The target is a type II toxin-antitoxin system PemK/MazF family toxin from Bacillus.

Target sequence: MGRMKPSRGDIYWADLEPVKGSEQGGFRPVFVVSNNLMNLTAPICICVPITRTSVNKNYPFLVEFEQNDWIINDNAIKEIEKMGNKFANQGGVLLCSQARAISKERLHVKMGTFKDDTQLKKVEEAIIHSFGLNLCEKCDTPLRPNGLKCGKCHHVHSKKCFGCKTVHSTKNNFCPQCGRGRSIKR

Starting binder sequence: MRRLSRRYRLVAEKRFGRVIFDLFRARNGAYFLAVYDRRTRPSERPLLFVPIDERDFRLVLRS

Predicted structure:
């Protein structure tokens, strides 16, 4: 198979050419956010585009990262240059409001990975808010970021980790950030 | 009733192991993918709902 085998958390050089207009067949880095069950079995994955251009950094659907937040594969720059493109290792901005499904055929070069899951967790939260998937399960009112209960019907949907203060679903047995509550029999 | 059916037309449903894709087309012609886990699909809401390009939509549809 000539198709890439992406994993959640990978960064790929990908062809995101828009179908319309004078926009060129734009290659750019993308961050793979689909779970590995999907990545293994489906012909598509879910990705977030990365940009180096100036953007309004106060926008909540943007996740910044620095050059030192990720590890680039030794051969990635050479492979990108063989394709006629140029790339410099540096930081960037994940455009979470532009998350989309793309075929694995669009992935050309595995560029690297983030050093830990910090950016992935920020991206997950930003995607949930940008698509309105964080609706109250009782009344469908949009939930506020970091809130614990629905502002309209008062349904409690989240709790604050006692240790690390991360706000997360009441349905979690453990804090997804620090693991507090794991292997506790109480 | 499903909230998605008001604004979107279901074109097809595809299964890839434990993952289920519902392929939607919006009234404005845009394409969307709703993603479900087969084991947790008792609710009417998808785990994810994301845009997809027409070429990739057709790839999923013919798979």
């Amino acid at each position: 198979m000539g198709r890439m085998k992406p994993s959640r958390g990978d960064i790929y050089w990908a062809d995101l050419e828009p179908v319309k207009g004078s926009e060129q067949g734009g290659f750019r880095p993308v961050f793979v956010v689909s779970n590995n069950l999907m990545n293994l079995t489906a012909p598509i994955c879910i990705c977030v585009p990365i940009t180096r251009t100036s953007v309004n950094k106060n926008y909540p659907f943007l996740v910044e990262f620095e050059q030192n937040d990720w590890i680039i594969n030794d051969n990635a720059i050479k492979e990108i240059e063989k394709m006629g493109n140029k790339f410099a290792n540096q930081g960037g901005v994940l455009l979470c409001s532009q998350a989309r499904a793309i075929s694995k055929e669009r992935l050309h070069v595995k560029m690297g990975t983030f050093k830990d899951d910090t950016q992935l967790k920020k991206v997950e939260e930003a995607i949930i808010h940008s698509f309105g998937l964080n609706l109250c399960e009782k009344c469908d009112t949009p939930l506020r970021p970091n809130g614990l209960k629905c502002g309209k019907c008062h349904h409690v949907h989240s709790k604050k980790c006692f240790g690390c203060k991360t706000v997360h679903s009441t349905k979690n047995n453990f804090c997804p950030q620090c693991g507090r509550g794991r292997s506790i029999k109480r | 009733m499903r909230r998605l059916s008001r604004r979107y037309r279901l074109v097809a449903e595809k299964r890839f192991g434990r993952v289920i894709f519902d392929l939607f087309r919006a009234r404005n012609g845009a394409y969307f993918l709703a993603v479900y886990d087969r084991r947790t699909r008792p609710s009417e809401r998808p785990l994810l709902f994301v845009p997809i390009d027409e070429r990739d939509f057709r790839l999923v549809l013919r798979s």

Every structure and every effect on binding described here is calculated, and none is measured.

What happens if we make the swap I52L in the binder? The mutant comes out behind in the prediction. Ile52, in a loop, rests against the target's Ala101, and with leucine no reliable bound arrangement emerges. The two side chains are equally large and similarly greasy, so shape probably matters here. The starting design remains the current lead.

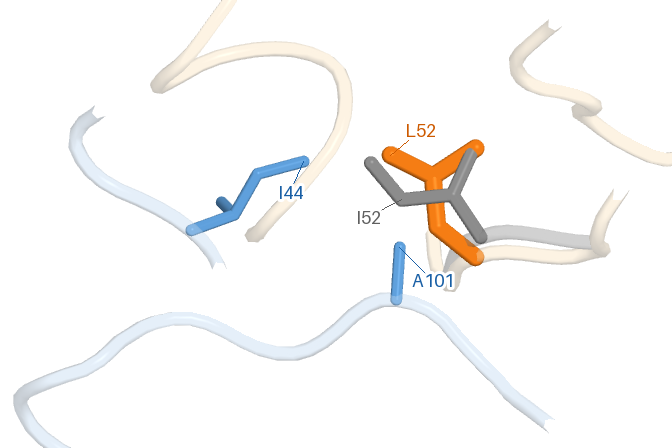
I52L beside the target's Ile44 and Ala101, with the old side chain gray, the new one orange and target residues blue. Each close-up shows one of several predicted models, with close polar atoms joined by dashes; the text counts only contacts that most of the models share.

How does F21L+L59I fare? The calculation favors it, and it becomes the current lead. In the binder's second strand, Leu21 keeps phenylalanine's contacts with the target's Met38 and Ile44 but gives up Ala42. In the second helix, Ile59 meets the target's Pro43 as leucine did. These contacts do not explain the gain, and neither swap can be credited alone.

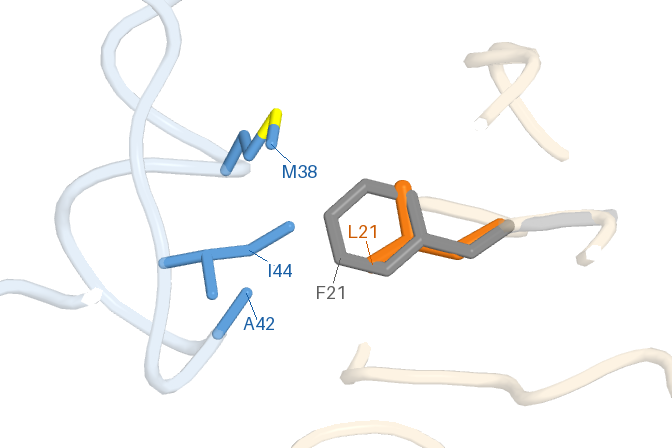
F21L near the target's Met38, Ala42 and Ile44, with the old binder laid onto the new pose.

What would you expect from D56V? It is predicted to destabilize the complex severely. Asp56, in the binder's second helix, lies against the target's Ile102 and Ser103, hydrogen-bonds to Ser103 and forms a salt bridge with Arg106. A valine side chain can make neither polar interaction, which probably explains why the mutant cannot be placed with confidence.

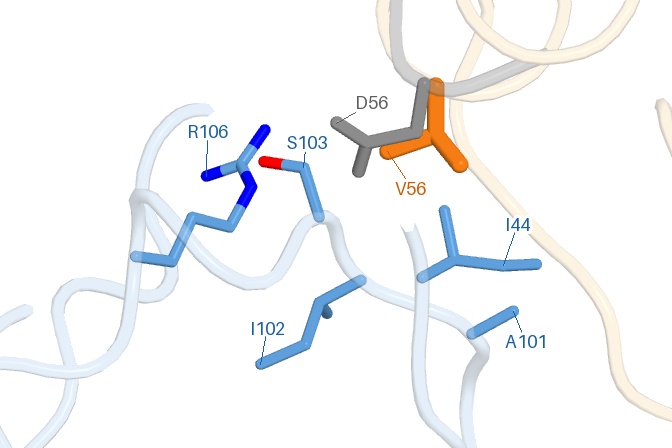
D56V laid onto the earlier pose, near the target's Ile102, Ser103 and Arg106.

And V19W? This swap is computed to be unfavorable. Val19, in the binder's second strand, touches Leu37 and Met38 on a target helix, whereas the tryptophan version has no dependable pose. That surface suits a hydrophobic partner, but the broad indole ring may be more than it can accommodate.

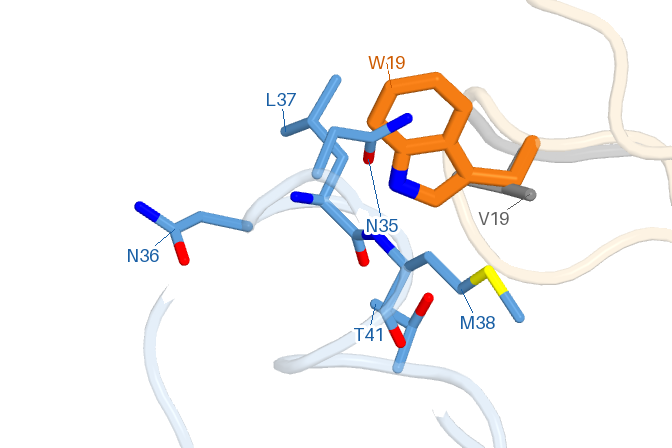
V19W laid onto the earlier pose, near the target's Leu37, Met38 and Thr41.

Where does F16Y+L48H leave us? Far behind in the prediction. In the binder's first strand, Phe16 covers the target's Thr41, Ala42 and Pro43, while Leu48, in the fourth, meets the target's Ile46. After the swaps, the binding mode is uncertain. Both add polarity to largely nonpolar contacts, a plausible cost, though we cannot divide the blame.

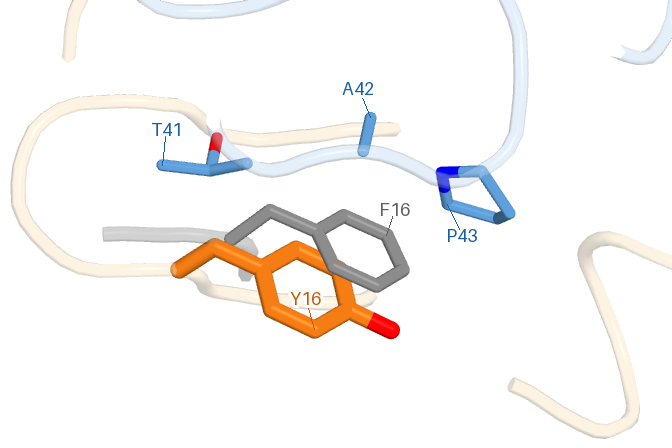
F16Y laid onto the earlier pose, beside the target's Thr41, Ala42 and Pro43.

What does R3H do? It is predicted to be harmless, with no real gain, and is not kept. Arg3, in the binder's first helix, sits near the target's Lys171, another positive charge, while histidine makes no lasting contact. Any repulsion between those flexible side chains apparently costs little.

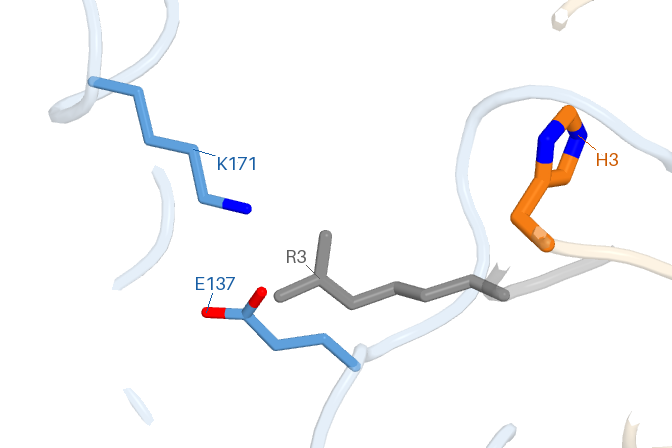
R3H with the target's Glu137 and Lys171.

How about L48I+D56Y? The calculation strongly disfavors the pair and finds no convincing complex. The binder's Leu48 had met the target's Ile46, and its Asp56 had bonded to the target's Ser103 and Arg106. Given D56V, losing the carboxylate could be enough to explain this, so we learn little about isoleucine at position 48.

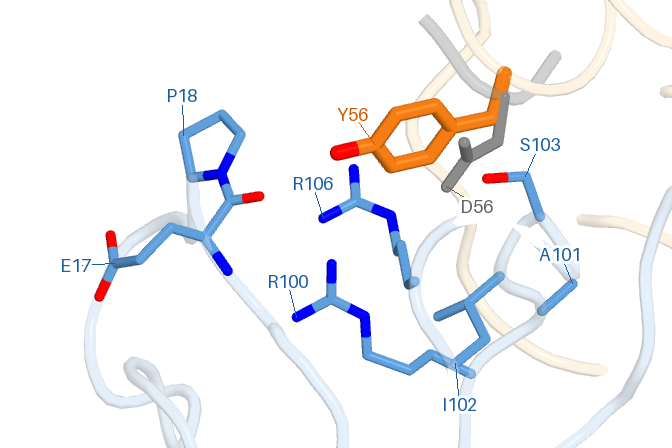
D56Y laid onto the earlier pose, near the target's Ile102, Ser103 and Arg106.

What if the swap is L48F? This mutant comes out far ahead in the prediction and becomes the current lead. Where leucine reached only the target's Ile46, phenylalanine also reaches Val33 and Ser34, suggesting that the ring fills space left open before.

Its neighbors adjust as well. The binder's Phe49 picks up the target's Phe131 and its Val50 picks up Ala99, while its Pro51 stops packing against Ala99, Arg100 and Phe131. One swap can redistribute contacts along a whole strand.

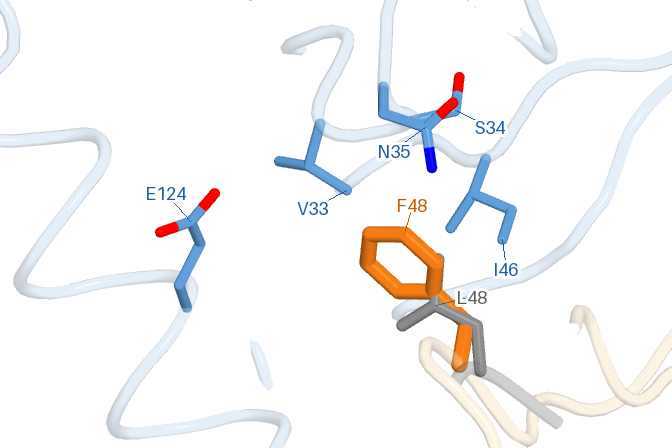
L48F among the target's Val33, Ser34 and Ile46.

Which way does R45P+F48L go? It is predicted to be very harmful. The binder's loop residue Arg45 had leaned on the target's Phe131, whereas proline only grazes Leu133. Back as leucine, binder position 48 touches just Ile46, and the contacts recently gained by Phe49 and Val50 disappear. Undoing L48F probably accounts for much of the loss, although the proline may add to it.

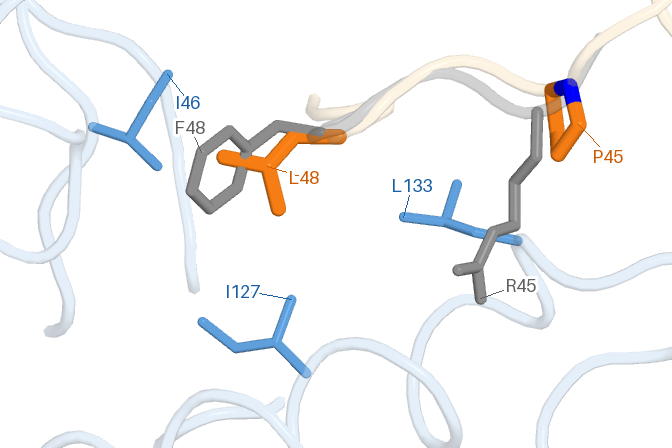
F48L and R45P near the target's Ile46, Ile127 and Leu133, with the old binder laid onto the new pose.

What comes of R7H+S63R? The pair is disfavored by the calculation. In the binder's first helix, His7 still touches the target's Asp140 but lacks arginine's salt bridge to it. At the binder's tail, Arg63 lies against the target's Pro43, which serine only brushed, and elsewhere the binder's Asp56 loses its packing against Arg106. The missing charge pair may outweigh the added contact, but neither swap is tested alone.

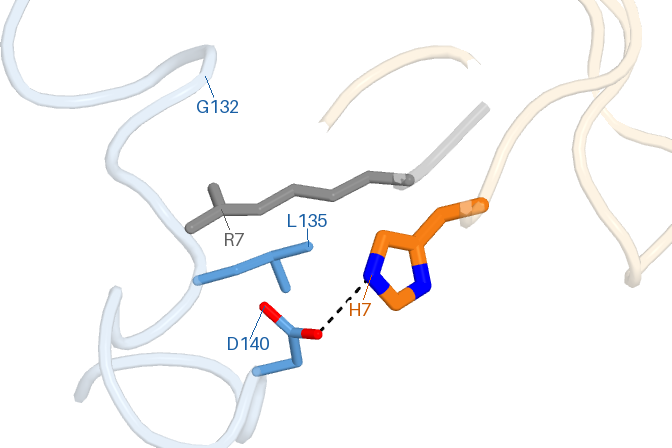
R7H near the target's Gly132, Leu135 and Asp140.

Can you call D56Y+I59L? It is computed to be highly unfavorable, with no trustworthy pose. Leucine at binder position 59 contacted the target's Pro43 in the starting design, as isoleucine does now. Suspicion therefore falls mainly on the tyrosine, which is bulky and offers no negative charge to the target's Arg106.

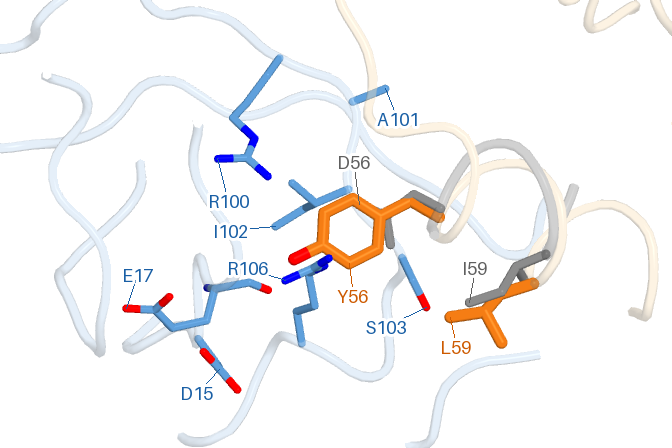
D56Y and I59L laid onto the earlier pose, with the target's Ile102, Ser103 and Arg106.

What about F49M+D56A? This mutant falls far behind in the prediction, and its placement is unresolved. The binder's Phe49, in the fourth strand, had met the target's Phe131, and replacing that ring may hurt. Alanine at binder position 56 is too small to crowd anything, so the common thread among the Asp56 mutants seems to be the lost bonds to the target's Ser103 and Arg106.

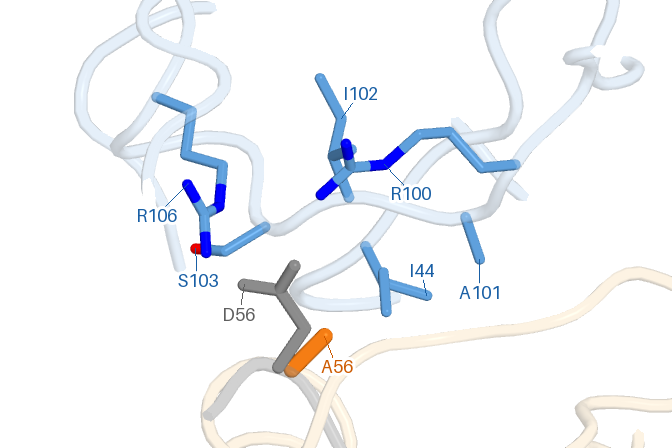
D56A laid onto the earlier pose, near the target's Ile102, Ser103 and Arg106.

How does the complex respond to F32Y? The swap is computed to be neutral, and the current lead stands. In this comparison, neither ring at position 32, in the binder's third strand, holds a steady contact with the target, so the added hydroxyl presumably has little to act on.

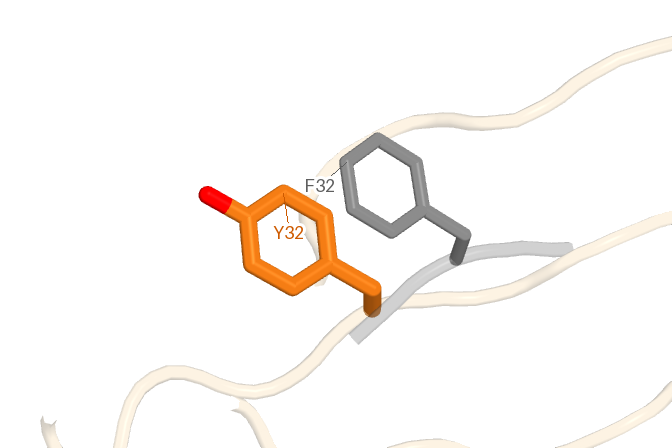
F32Y, with no target residue close enough to draw.

What is your guess for R9P+V19I? The pair is predicted to stabilize the complex, and both swaps join the current lead. The binder's Ile19 touches the target's Leu37 and Met38, where valine in the preceding lead reached only Met38. One extra carbon may extend the packing without tryptophan's bulk. The binder's loop position 9 has no persistent target contact before or after, but proline could stiffen the loop, so the credit stays with the pair.

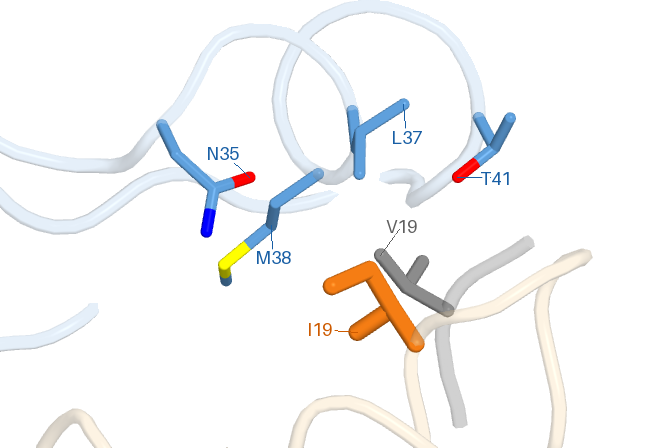
V19I beside the target's Asn35, Leu37, Met38 and Thr41.

What follows from L4S? The calculation disfavors it heavily. Neither leucine nor serine at this spot in the binder's first helix keeps a contact with the target, yet the pose shifts. Direct contacts offer no explanation; perhaps the leucine helps hold the binder's own fold together.

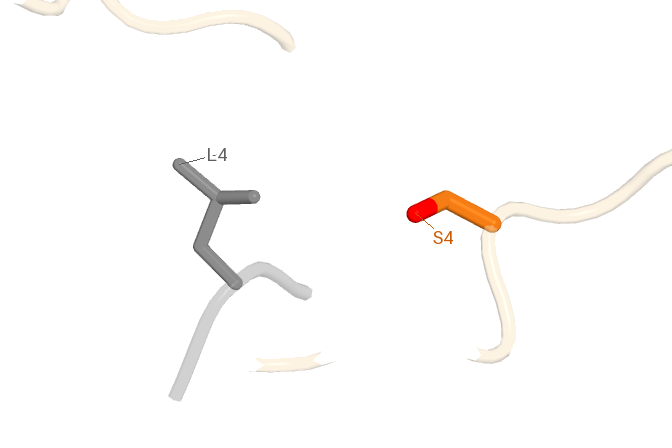
L4S with the old binder laid onto the new pose and no target residue close enough to draw.

How does F16T+I52T compare? It comes out behind in the prediction. The binder's Thr16 keeps the backbone hydrogen bond to the target's Thr41 and adds another bond to it, but loses Pro43. Its Thr52 gains a hydrogen bond to the backbone of the target's Ala101, but loses Ile44. Polar groups must shed water to form such bonds, so the new ones may not repay the lost hydrophobic packing.

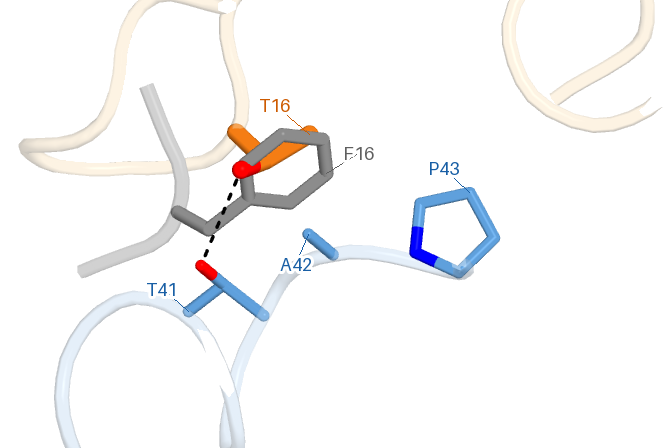
F16T beside the target's Thr41, Ala42 and Pro43.

Suppose we make V60Y? It is predicted to destabilize the complex greatly. Val60, in the binder's second helix, sits against the target's Ile44, and with tyrosine no clear docking position is found. A long aromatic side chain probably cannot fit where compact valine does.

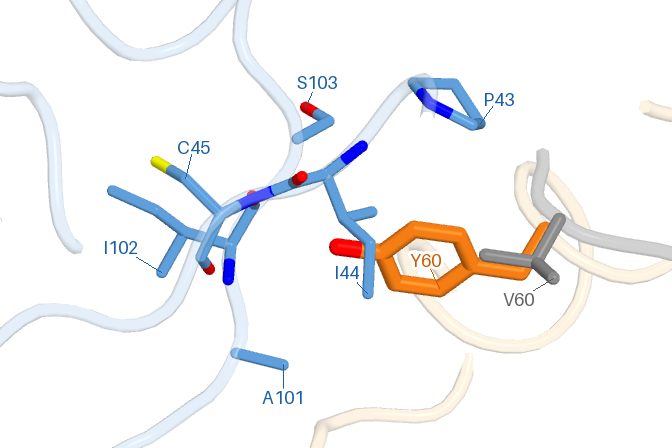
V60Y laid onto the earlier pose, near the target's Pro43, Ile44 and Ala101.

And what of F32L? It comes out about level in the prediction and is not adopted. In the current lead, the binder's Phe32 does touch the target's Leu135, and leucine lets that contact go. Together with F32Y, this suggests that the position contributes little to the interface.

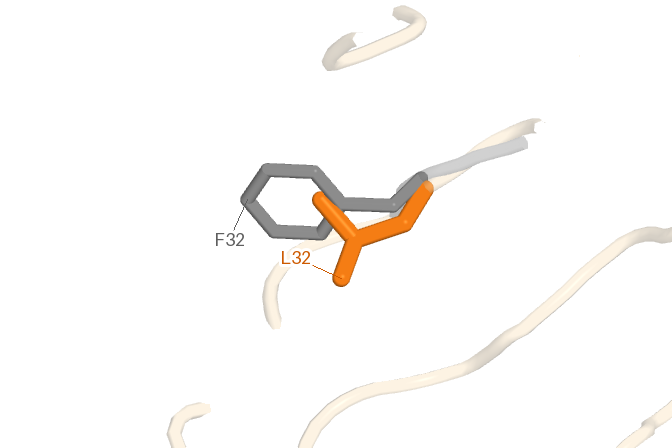
F32L with the old binder laid onto the new pose and no target residue near enough to show.

The best design overall carries R9P+V19I+F21L+L48F+L59I and comes out far ahead of the start in the prediction, with a confidently modelled interface.

Its sequence is: MRRLSRRYPLVAEKRFGRIILDLFRARNGAYFLAVYDRRTRPSERPLFFVPIDERDFRIVLRS

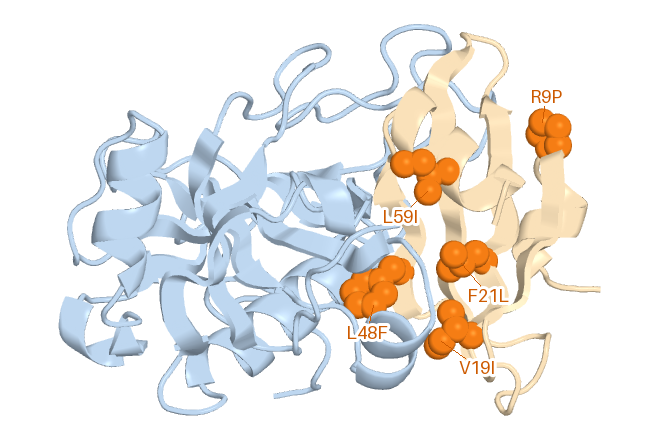
The whole final complex, with the target pale blue, the binder pale orange and side chains that differ from the start as orange spheres.

So what does this target want from a binder? The predictions favor a closely fitted hydrophobic face with a few polar anchors. The clearest gain is phenylalanine at binder position 48, which in the final complex meets the target's Val33, Ser34, Ile46 and Ile127. Nearby, the binder's Phe49 lies on the target's Phe131, and its Pro51 makes a backbone hydrogen bond with Ala101. Aspartate is favored at binder position 56, where it bonds to the target's Ser103 and joins the binder's Asp53 in pairing with Arg106.

Around these, the favored binder keeps Phe16 over the target's Thr41 to Pro43, and sets moderately sized aliphatic side chains at positions 19, 21, 52, 59 and 60 against the target's Leu37, Met38, Pro43, Ile44 and Ala101. The calculations argue against removing the binder's Asp56, putting large rings at 19 or 60, or using leucine at 52 or serine at 4. With less certainty, since those swaps come in pairs, they also disfavor giving up Arg7 or trading hydrophobic packing for polar groups at 16, 48 and 52.